The target was a type II toxin-antitoxin system HicB family antitoxin from Chloroflexota.

Target sequence: MPMELSLEEHLAVPYRLVMESFEDVDGEWRRRASYPELPGCTVVGDSAVDVIDELDLLREQLIQQMFESGTPVPIPRPPLRSRPPILDEARLGFVKYLLEKGAISEHENG

Starting nanobody, numbered sequentially rather than by an antibody scheme: DVQLVESGGGLVQPGGSLRLSCAASESIASLKQVAWYRQGPGEQRELVAVIFKGRGTYYADSVKGRFTISRDNAKNMVYLLMSNLRPEDTAVYYCNRNILGPWGQGTQVTVSS

Folding the sequences together gives this model.
Amino acid sequence: MPMELSLEEHLAVPYRLVMESFEDVDGEWRRRASYPELPGCTVVGDSAVDVIDELDLLREQLIQQMFESGTPVPIPRPPLRSRPPILDEARLGFVKYLLEKGAISEHENG
Amino acid sequence: DVQLVESGGGLVQPGGSLRLSCAASESIASLKQVAWYRQGPGEQRELVAVIFKGRGTYYADSVKGRFTISRDNAKNMVYLLMSNLRPEDTAVYYCNRNILGPWGQGTQVTVSS
């Protein structure tokens, strides 16, 4: 039987990141970031830091969409496993906690 | 919670254009992303386009080159300009921040001769 991953495990699968700077048709320099192993997962924008963060938001949306629709989510490598170390899981939970409390901005109001 | 309300749908002929609007109850300048989704009859909801706070964009392959997402922070609006519409674009369109919900009523777009 094929291995079935949970949504949480799919969200932890590492994908190859590609980013480039390019001059757009209007003369503005922009950044393109993508996960080529996840179809359609590409963001274009002005700031490299913003584009990487935005690409990660898109990755989550596309994985959730594929998972809920029953479309196979690509698994080019095993999902990353954080030990239940205090720090790694606490960092992820802490970031989510801060977003819910409005102390940092990402989705605003979560 | 931020509420997002869709409008602008209608009946249009193939090749036509429509502009959908997404009105936010709070400032969109602080939202990390706003997205348009669509759900056709008997189909699963699919992501159509995203606009991010940093002005990055994403488009599904099925709509690239035909749809344009934009935001107007001053008016608290996100728009989806749909051009060269096809019958396959017929769906209820929703704007939201993620696919998990909650979902509004959406706005119906029907492309038919």

Every structure and outcome here reflects a computed prediction of the interface, not a laboratory measurement.

The first candidate combined K53S and G56L in the binder's CDR2 with I99T in CDR3. K53 had grazed target E54, G56 had lightly touched target V43, V44 and E54, and I99 had rested against target Q64. Predicted binding was reduced, so the starting design remained the incumbent, the best so far. The candidate could not be placed reliably on the target, and the loss could not be assigned to any one swap.

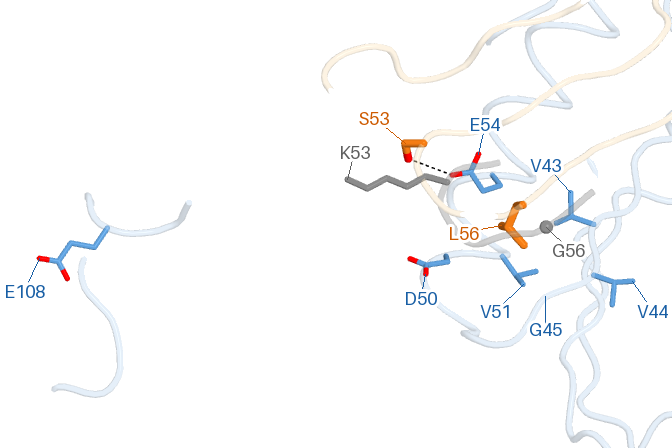
G56L and K53S near target V43, V44 and E54, with old side chains in gray, new ones in orange and target residues in blue. Each close-up shows one of several predicted models, with close polar atoms joined by dashes; some don't hold up in repeat predictions, and the text doesn't count them.

Next came T57L, at a CDR2 threonine that brushed the target strand formed by T42, V43 and V44. Predicted binding was essentially unchanged, and the swap was not kept. The leucine found no lasting contact, so its larger nonpolar surface apparently went unused.

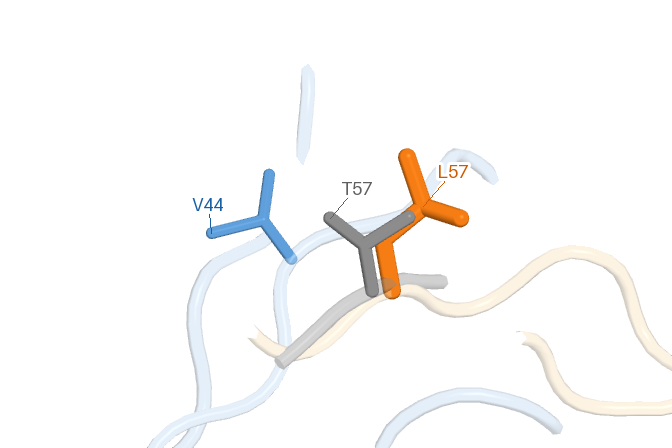
T57L beside target V44.

S30Y put an aromatic ring in CDR1, replacing a serine with no stable partner on the target. The modelled interaction stayed about as strong, and the incumbent stood. The tyrosine made no stable contact either, suggesting that this position lay outside the working interface.

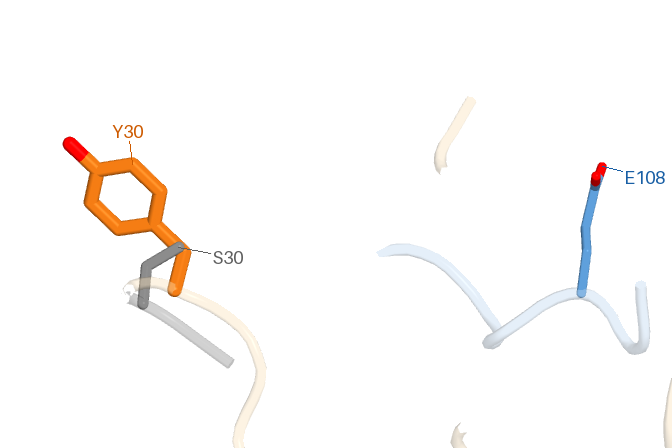
S30Y with target E108.

Another candidate joined L31I in CDR1 to T57V and Y58E in CDR2. L31 had no regular target contact and T57 only skimmed the target strand, but Y58 lay against L58 and L62 on a target helix. The modelled interaction got weaker, and the swaps were dropped. No dependable binding arrangement emerged. Placing a charged glutamate beside leucines may have been costly, although that swap was not tested alone.

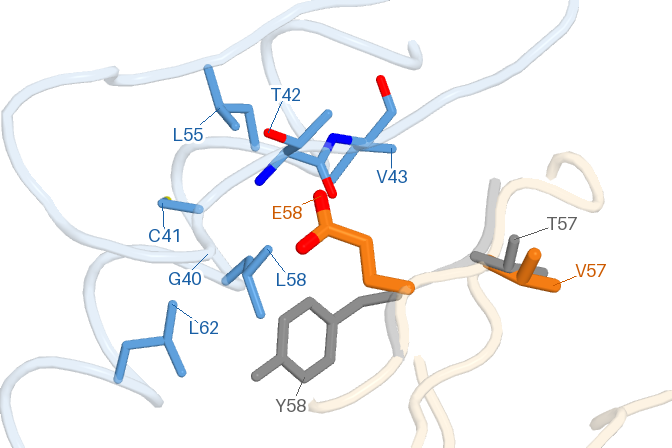
Y58E and T57V overlaid on the incumbent's pose, near target T42, V43, L58 and L62.

N98Q lengthened a CDR3 side chain that had no persistent contact with the target. This left predicted binding about the same, and asparagine was retained. Glutamine carried the same amide one carbon farther out, but it still did not engage the target consistently.

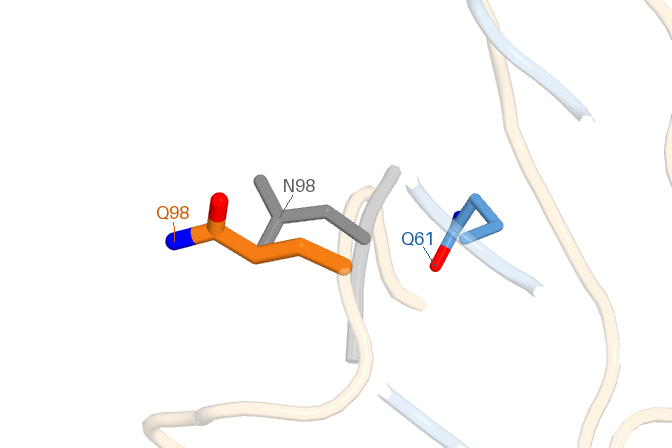
N98Q near target Q61.

In CDR2, R55K exchanged one positive residue for another at a position that just reached target E54. There was no appreciable change in predicted binding, so the incumbent stayed. The lysine also only grazed E54. Elsewhere, binder K32 and Q33 gained packing with target L57 and Q61, respectively, and the backbone of binder G56 hydrogen-bonded to target E54, while binder Y58 lost target L62. These added contacts brought no clear net benefit.

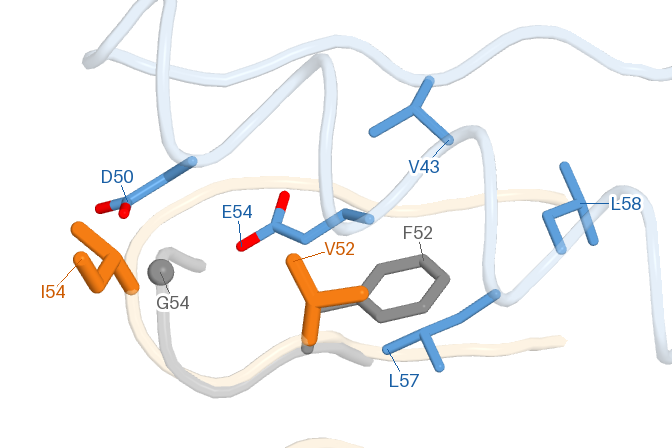
R55K, with no target residue near enough to be drawn.

L31F, F52V and G54I were then tried together. Binder L31 had no stable contact, whereas in CDR2, F52 pressed against target E54 and L57, and G54 hydrogen-bonded to target E54 through its backbone. Predicted binding was reduced, and none of the swaps was carried forward. The complex was too uncertain for contacts to be read. Removing the ring at 52 or crowding the loop with a branched residue at 54 could each have contributed.

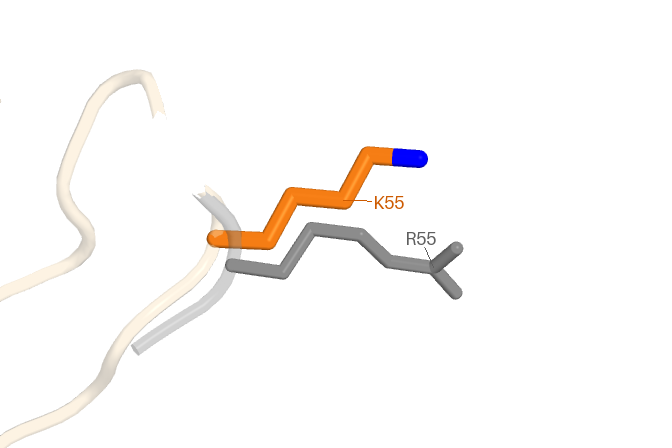
F52V and G54I overlaid on the incumbent's pose, near target D50, E54 and L57.

F52I changed only the phenylalanine that lay on target E54 and L57. The result was a weaker modelled interaction, and F52 stayed. The candidate had no well-defined position on the target. Since isoleucine is also hydrophobic, the site probably needed the reach or flat face of the ring as well as its nonpolar character.

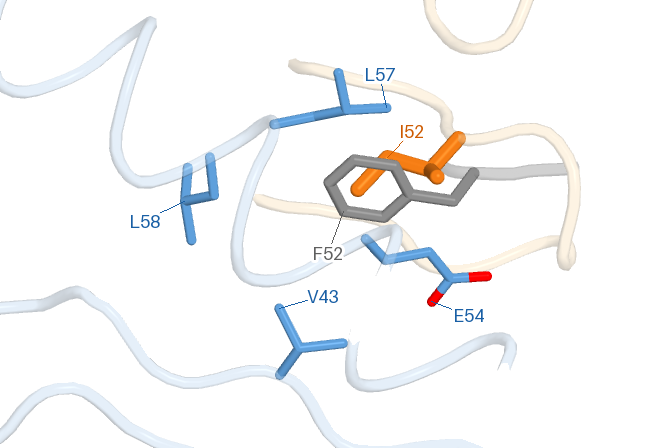
F52I among target V43, E54, L57 and L58.

F52S replaced the same ring, with its contacts to target E54 and L57, by a small polar side chain. Predicted binding was again reduced, leaving the incumbent in place. No reliable pose was found. Together with the isoleucine result, this suggested that the phenylalanine anchored CDR2 against the target helix.

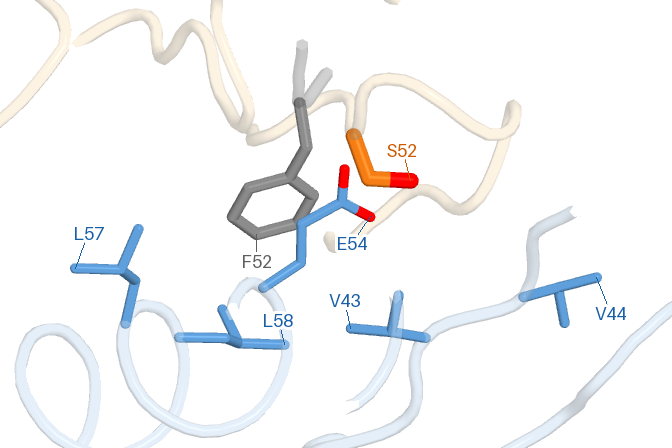
F52S among target V43, V44, E54, L57 and L58.

Q33M altered a CDR1 glutamine that leaned on target L57. Predicted binding was greatly improved, and this candidate became the incumbent. The methionine packed against both L57 and Q61 of the target, and the binder shifted its position. The backbones of binder G56 and I99 gained hydrogen bonds to target E54 and Q61, respectively, and binder Y58 reached target G40. In the binder's framework, Y37 lost its hydrogen bond to target Q61, Q44 left target S69, and L47 lost its backbone bond to target Q65. Methionine is flexible like glutamine but has no amide to strip of water on burial, which probably made it a better partner for a leucine and the carbon stem of target Q61.

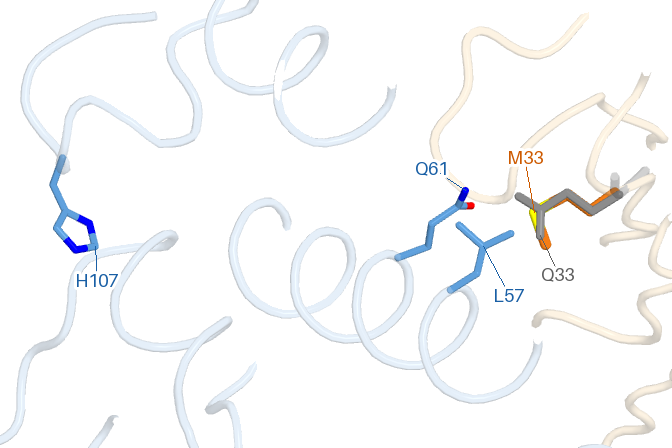
Q33M beside target L57 and Q61.

T57L was then tried on the new incumbent, in which binder T57 shared a backbone-to-backbone hydrogen bond with target V44. The modelled interaction became much weaker, and threonine was kept. Leucine preserved the backbone bond, but packing was lost between binder M33 and target L57, binder Y58 and target G40, and binder I99 and target Q61. The starting design's framework contacts through Y37, Q44 and L47 returned, as though the binder had slipped back toward its earlier seat. Threonine's preference for an extended backbone may have mattered more once it paired with the target strand, which would explain why the same swap had been neutral before.

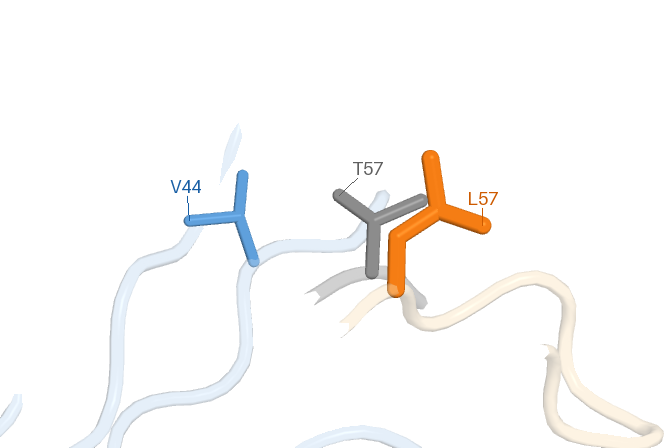
T57L in the M33 background, beside target V44.

L100N made a polar residue of the CDR3 leucine that packed against target Q64 and Q65. It reduced predicted binding, so the incumbent held. The asparagine hydrogen-bonded to target Q64, and binder F52 gained contact with target L58. In this setting the new bond apparently did not repay the loss of the leucine's packing.

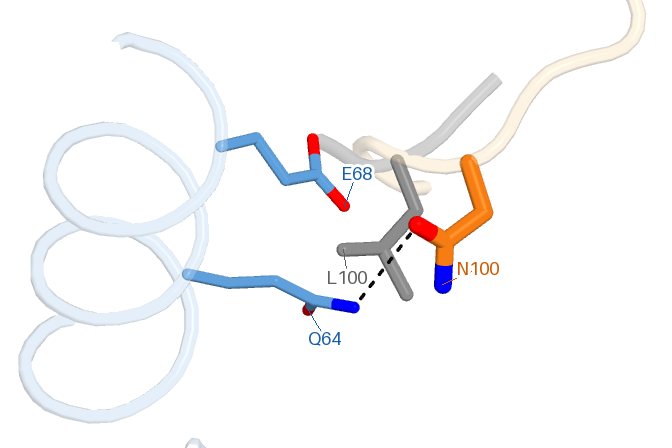
L100N near target Q64 and E68, with the earlier binder superimposed on the candidate's pose.

G54Y added a large side chain where the binder's glycine backbone had bonded to target E54. Predicted binding fell sharply, and the swap was discarded. The tyrosine hydrogen-bonded to target D50 and packed against D50 and E54, while binder F52 picked up target L58, but the original backbone bond was gone. Glycine can adopt backbone angles that other residues resist, so the loop shape it allowed may have been worth more than the added contacts.

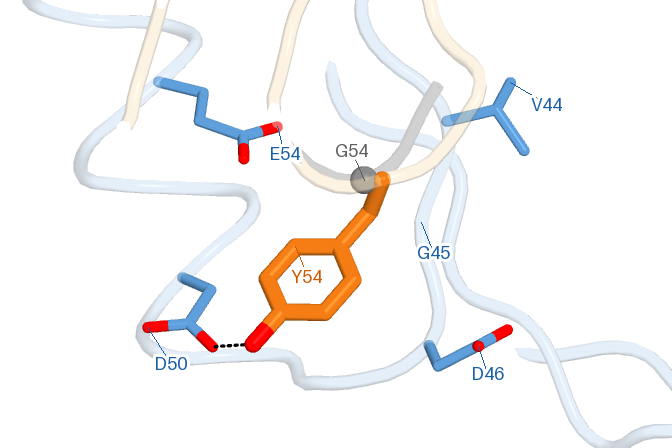
G54Y near target D50 and E54, with the earlier binder superimposed on the candidate's pose.

N98D introduced a negative charge at a CDR3 asparagine that now lightly touched target Q61. A much weaker modelled interaction followed, and N98 remained. The aspartate touched Q61 just as lightly, yet binder M33 lost target L57 and binder Y58 lost target G40. Binder Y37 regained its hydrogen bond to target Q61, and binder Q44 packed against target S69 and bonded to its backbone. The local contact did not explain so large an effect, though an extra negative charge may have been unwelcome near this acidic target.

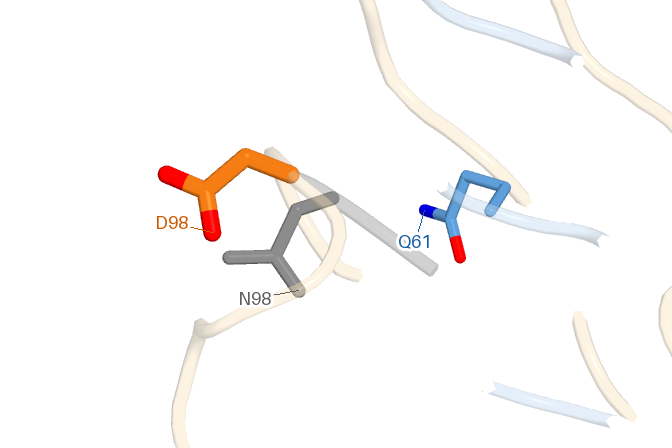
N98D near target Q61, with the earlier binder superimposed on the candidate's pose.

G56R placed a long, positive side chain at the other CDR2 glycine whose backbone bonded to target E54. Predicted binding was greatly reduced, and the glycine stayed. No trustworthy placement of the binder emerged. Arginine might seem a natural partner for glutamate, but the loop probably lacked room for it or depended on glycine's flexibility.

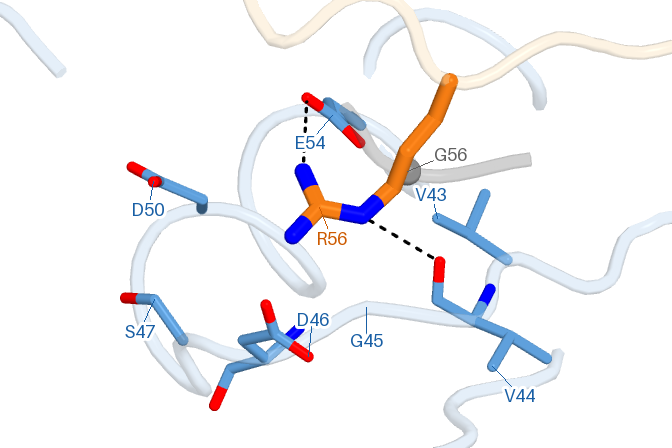
G56R near target V43, V44, D50 and E54.

Y58S trimmed the CDR2 tyrosine that rested on target G40 and L58. The modelled interaction got stronger, making this the incumbent, with Q33M and Y58S together. In place of the ring's packing, the serine formed a hydrogen bond to the backbone of target T42. A short hydroxyl side chain likely suited the edge of this strand, adding an attachment next to the one between binder T57 and target V44.

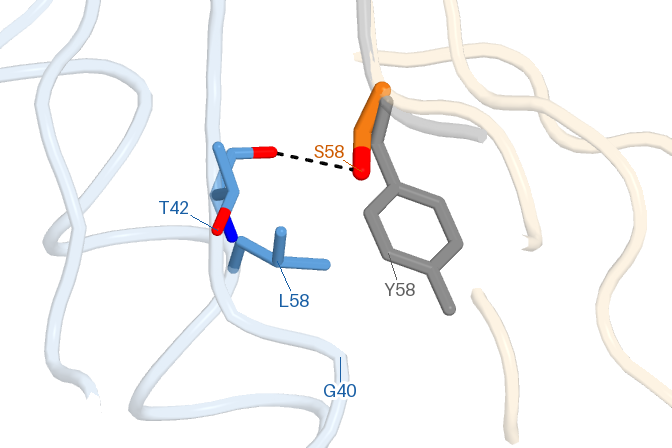
Y58S with target G40, T42 and L58.

The next candidate combined R55G in CDR2 with L100N and G101A in CDR3. R55 had only brushed target E54, L100 had packed against target Q64, and G101 had no consistent contact. Predicted binding was improved, and all three swaps passed into the incumbent. G55 lightly touched target V44 and E54, N100 hydrogen-bonded to target Q64, and A101 still had no stable partner. Binder L47 also gained packing with target L62. Because L100N alone had been unfavorable despite forming that same kind of bond, the bond was not a sufficient explanation. Greater flexibility at 55, less at 101, or the presence of S58 could have changed the balance, but no candidate separated these effects.

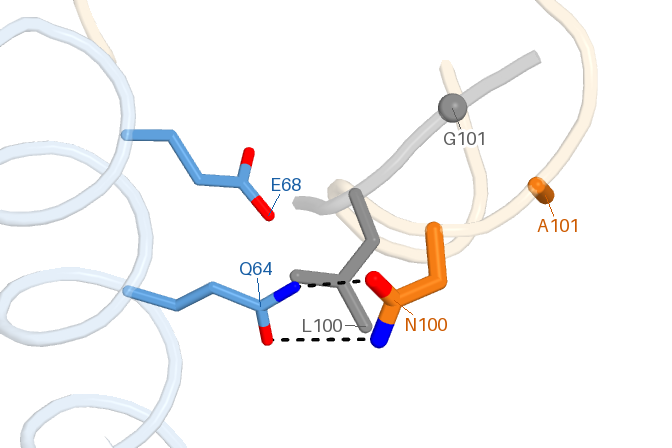
L100N and G101A near target Q64 and E68, with the earlier binder superimposed on the candidate's pose.

F52G, G54A and S58N came together in CDR2. By then F52 lay against target V43, E54, L57 and L58, the G54 backbone bonded to target E54, and S58 bonded to the backbone of target T42. The modelled interaction was far weaker, and the incumbent was retained. The candidate had no reliable bound position. Loss of the ring was a plausible cause, given the single swaps at 52, but the other changes could have contributed too.

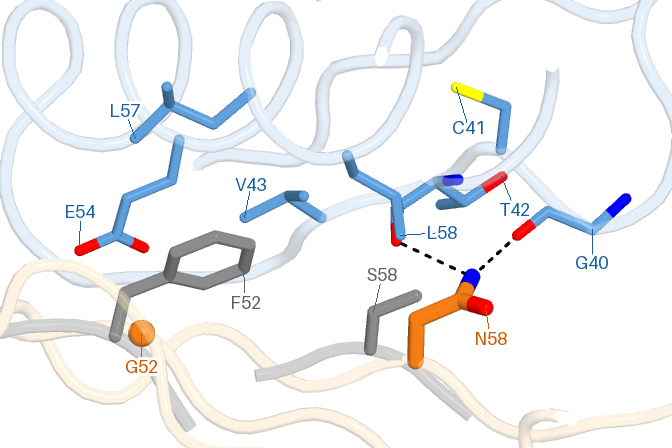
S58N and F52G near target T42, V43, E54, L57 and L58.

The best design overall carried Q33M, R55G, Y58S, L100N and G101A. Its predicted binding was greatly improved over the start, and its interface was modelled with confidence.

Final sequence: DVQLVESGGGLVQPGGSLRLSCAASESIASLKMVAWYRQGPGEQRELVAVIFKGGGTSYADSVKGRFTISRDNAKNMVYLLMSNLRPEDTAVYYCNRNINAPWGQGTQVTVSS

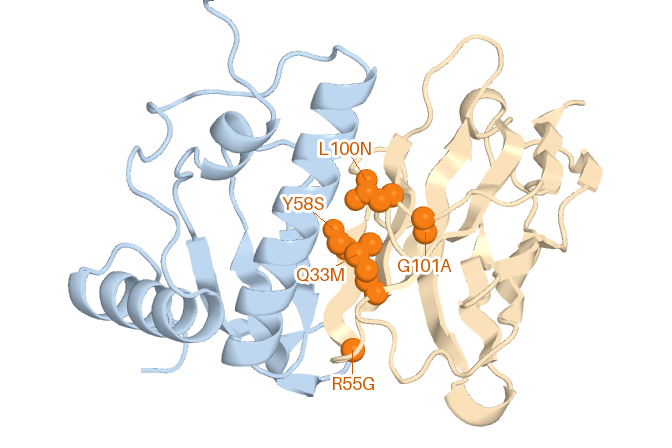
The whole final complex, with the target in pale blue, the binder in pale orange and side chains that differ from the start as orange spheres.

Taken together, the predictions favored a binder that set nonpolar side chains against the target helix and hydrogen-bonded along the neighboring strand. On the helix, that meant a flexible, hydrophobic methionine at binder position 33 against target Q61, with binder K32 lying on target L57. It also meant an aromatic phenylalanine at 52, spanning target V43, E54, L57 and L58. In the rest of CDR2, the predictions favored glycine at 54 for its backbone bond to target E54, glycine at 56, threonine at 57 pairing backbones with target V44, and a small serine at 58 bonding to the backbone of target T42.

Farther along the helix, binder I99 packed against target Q64 and Q65 and bonded through its backbone to target Q61. Binder N100 bonded to target Q64, but was favored only in the company of other swaps. The framework completed the interface, with Q44 on target S69 and L47 on target L62 and Q65.

The predictions disfavored replacing the ring at binder position 52 with a smaller side chain, adding bulk at 54 or 56, and, once M33 was present, placing leucine at 57 or aspartate at 98. Tyrosine at 30, lysine at 55 and glutamine at 98 offered no clear predicted gain in the starting design.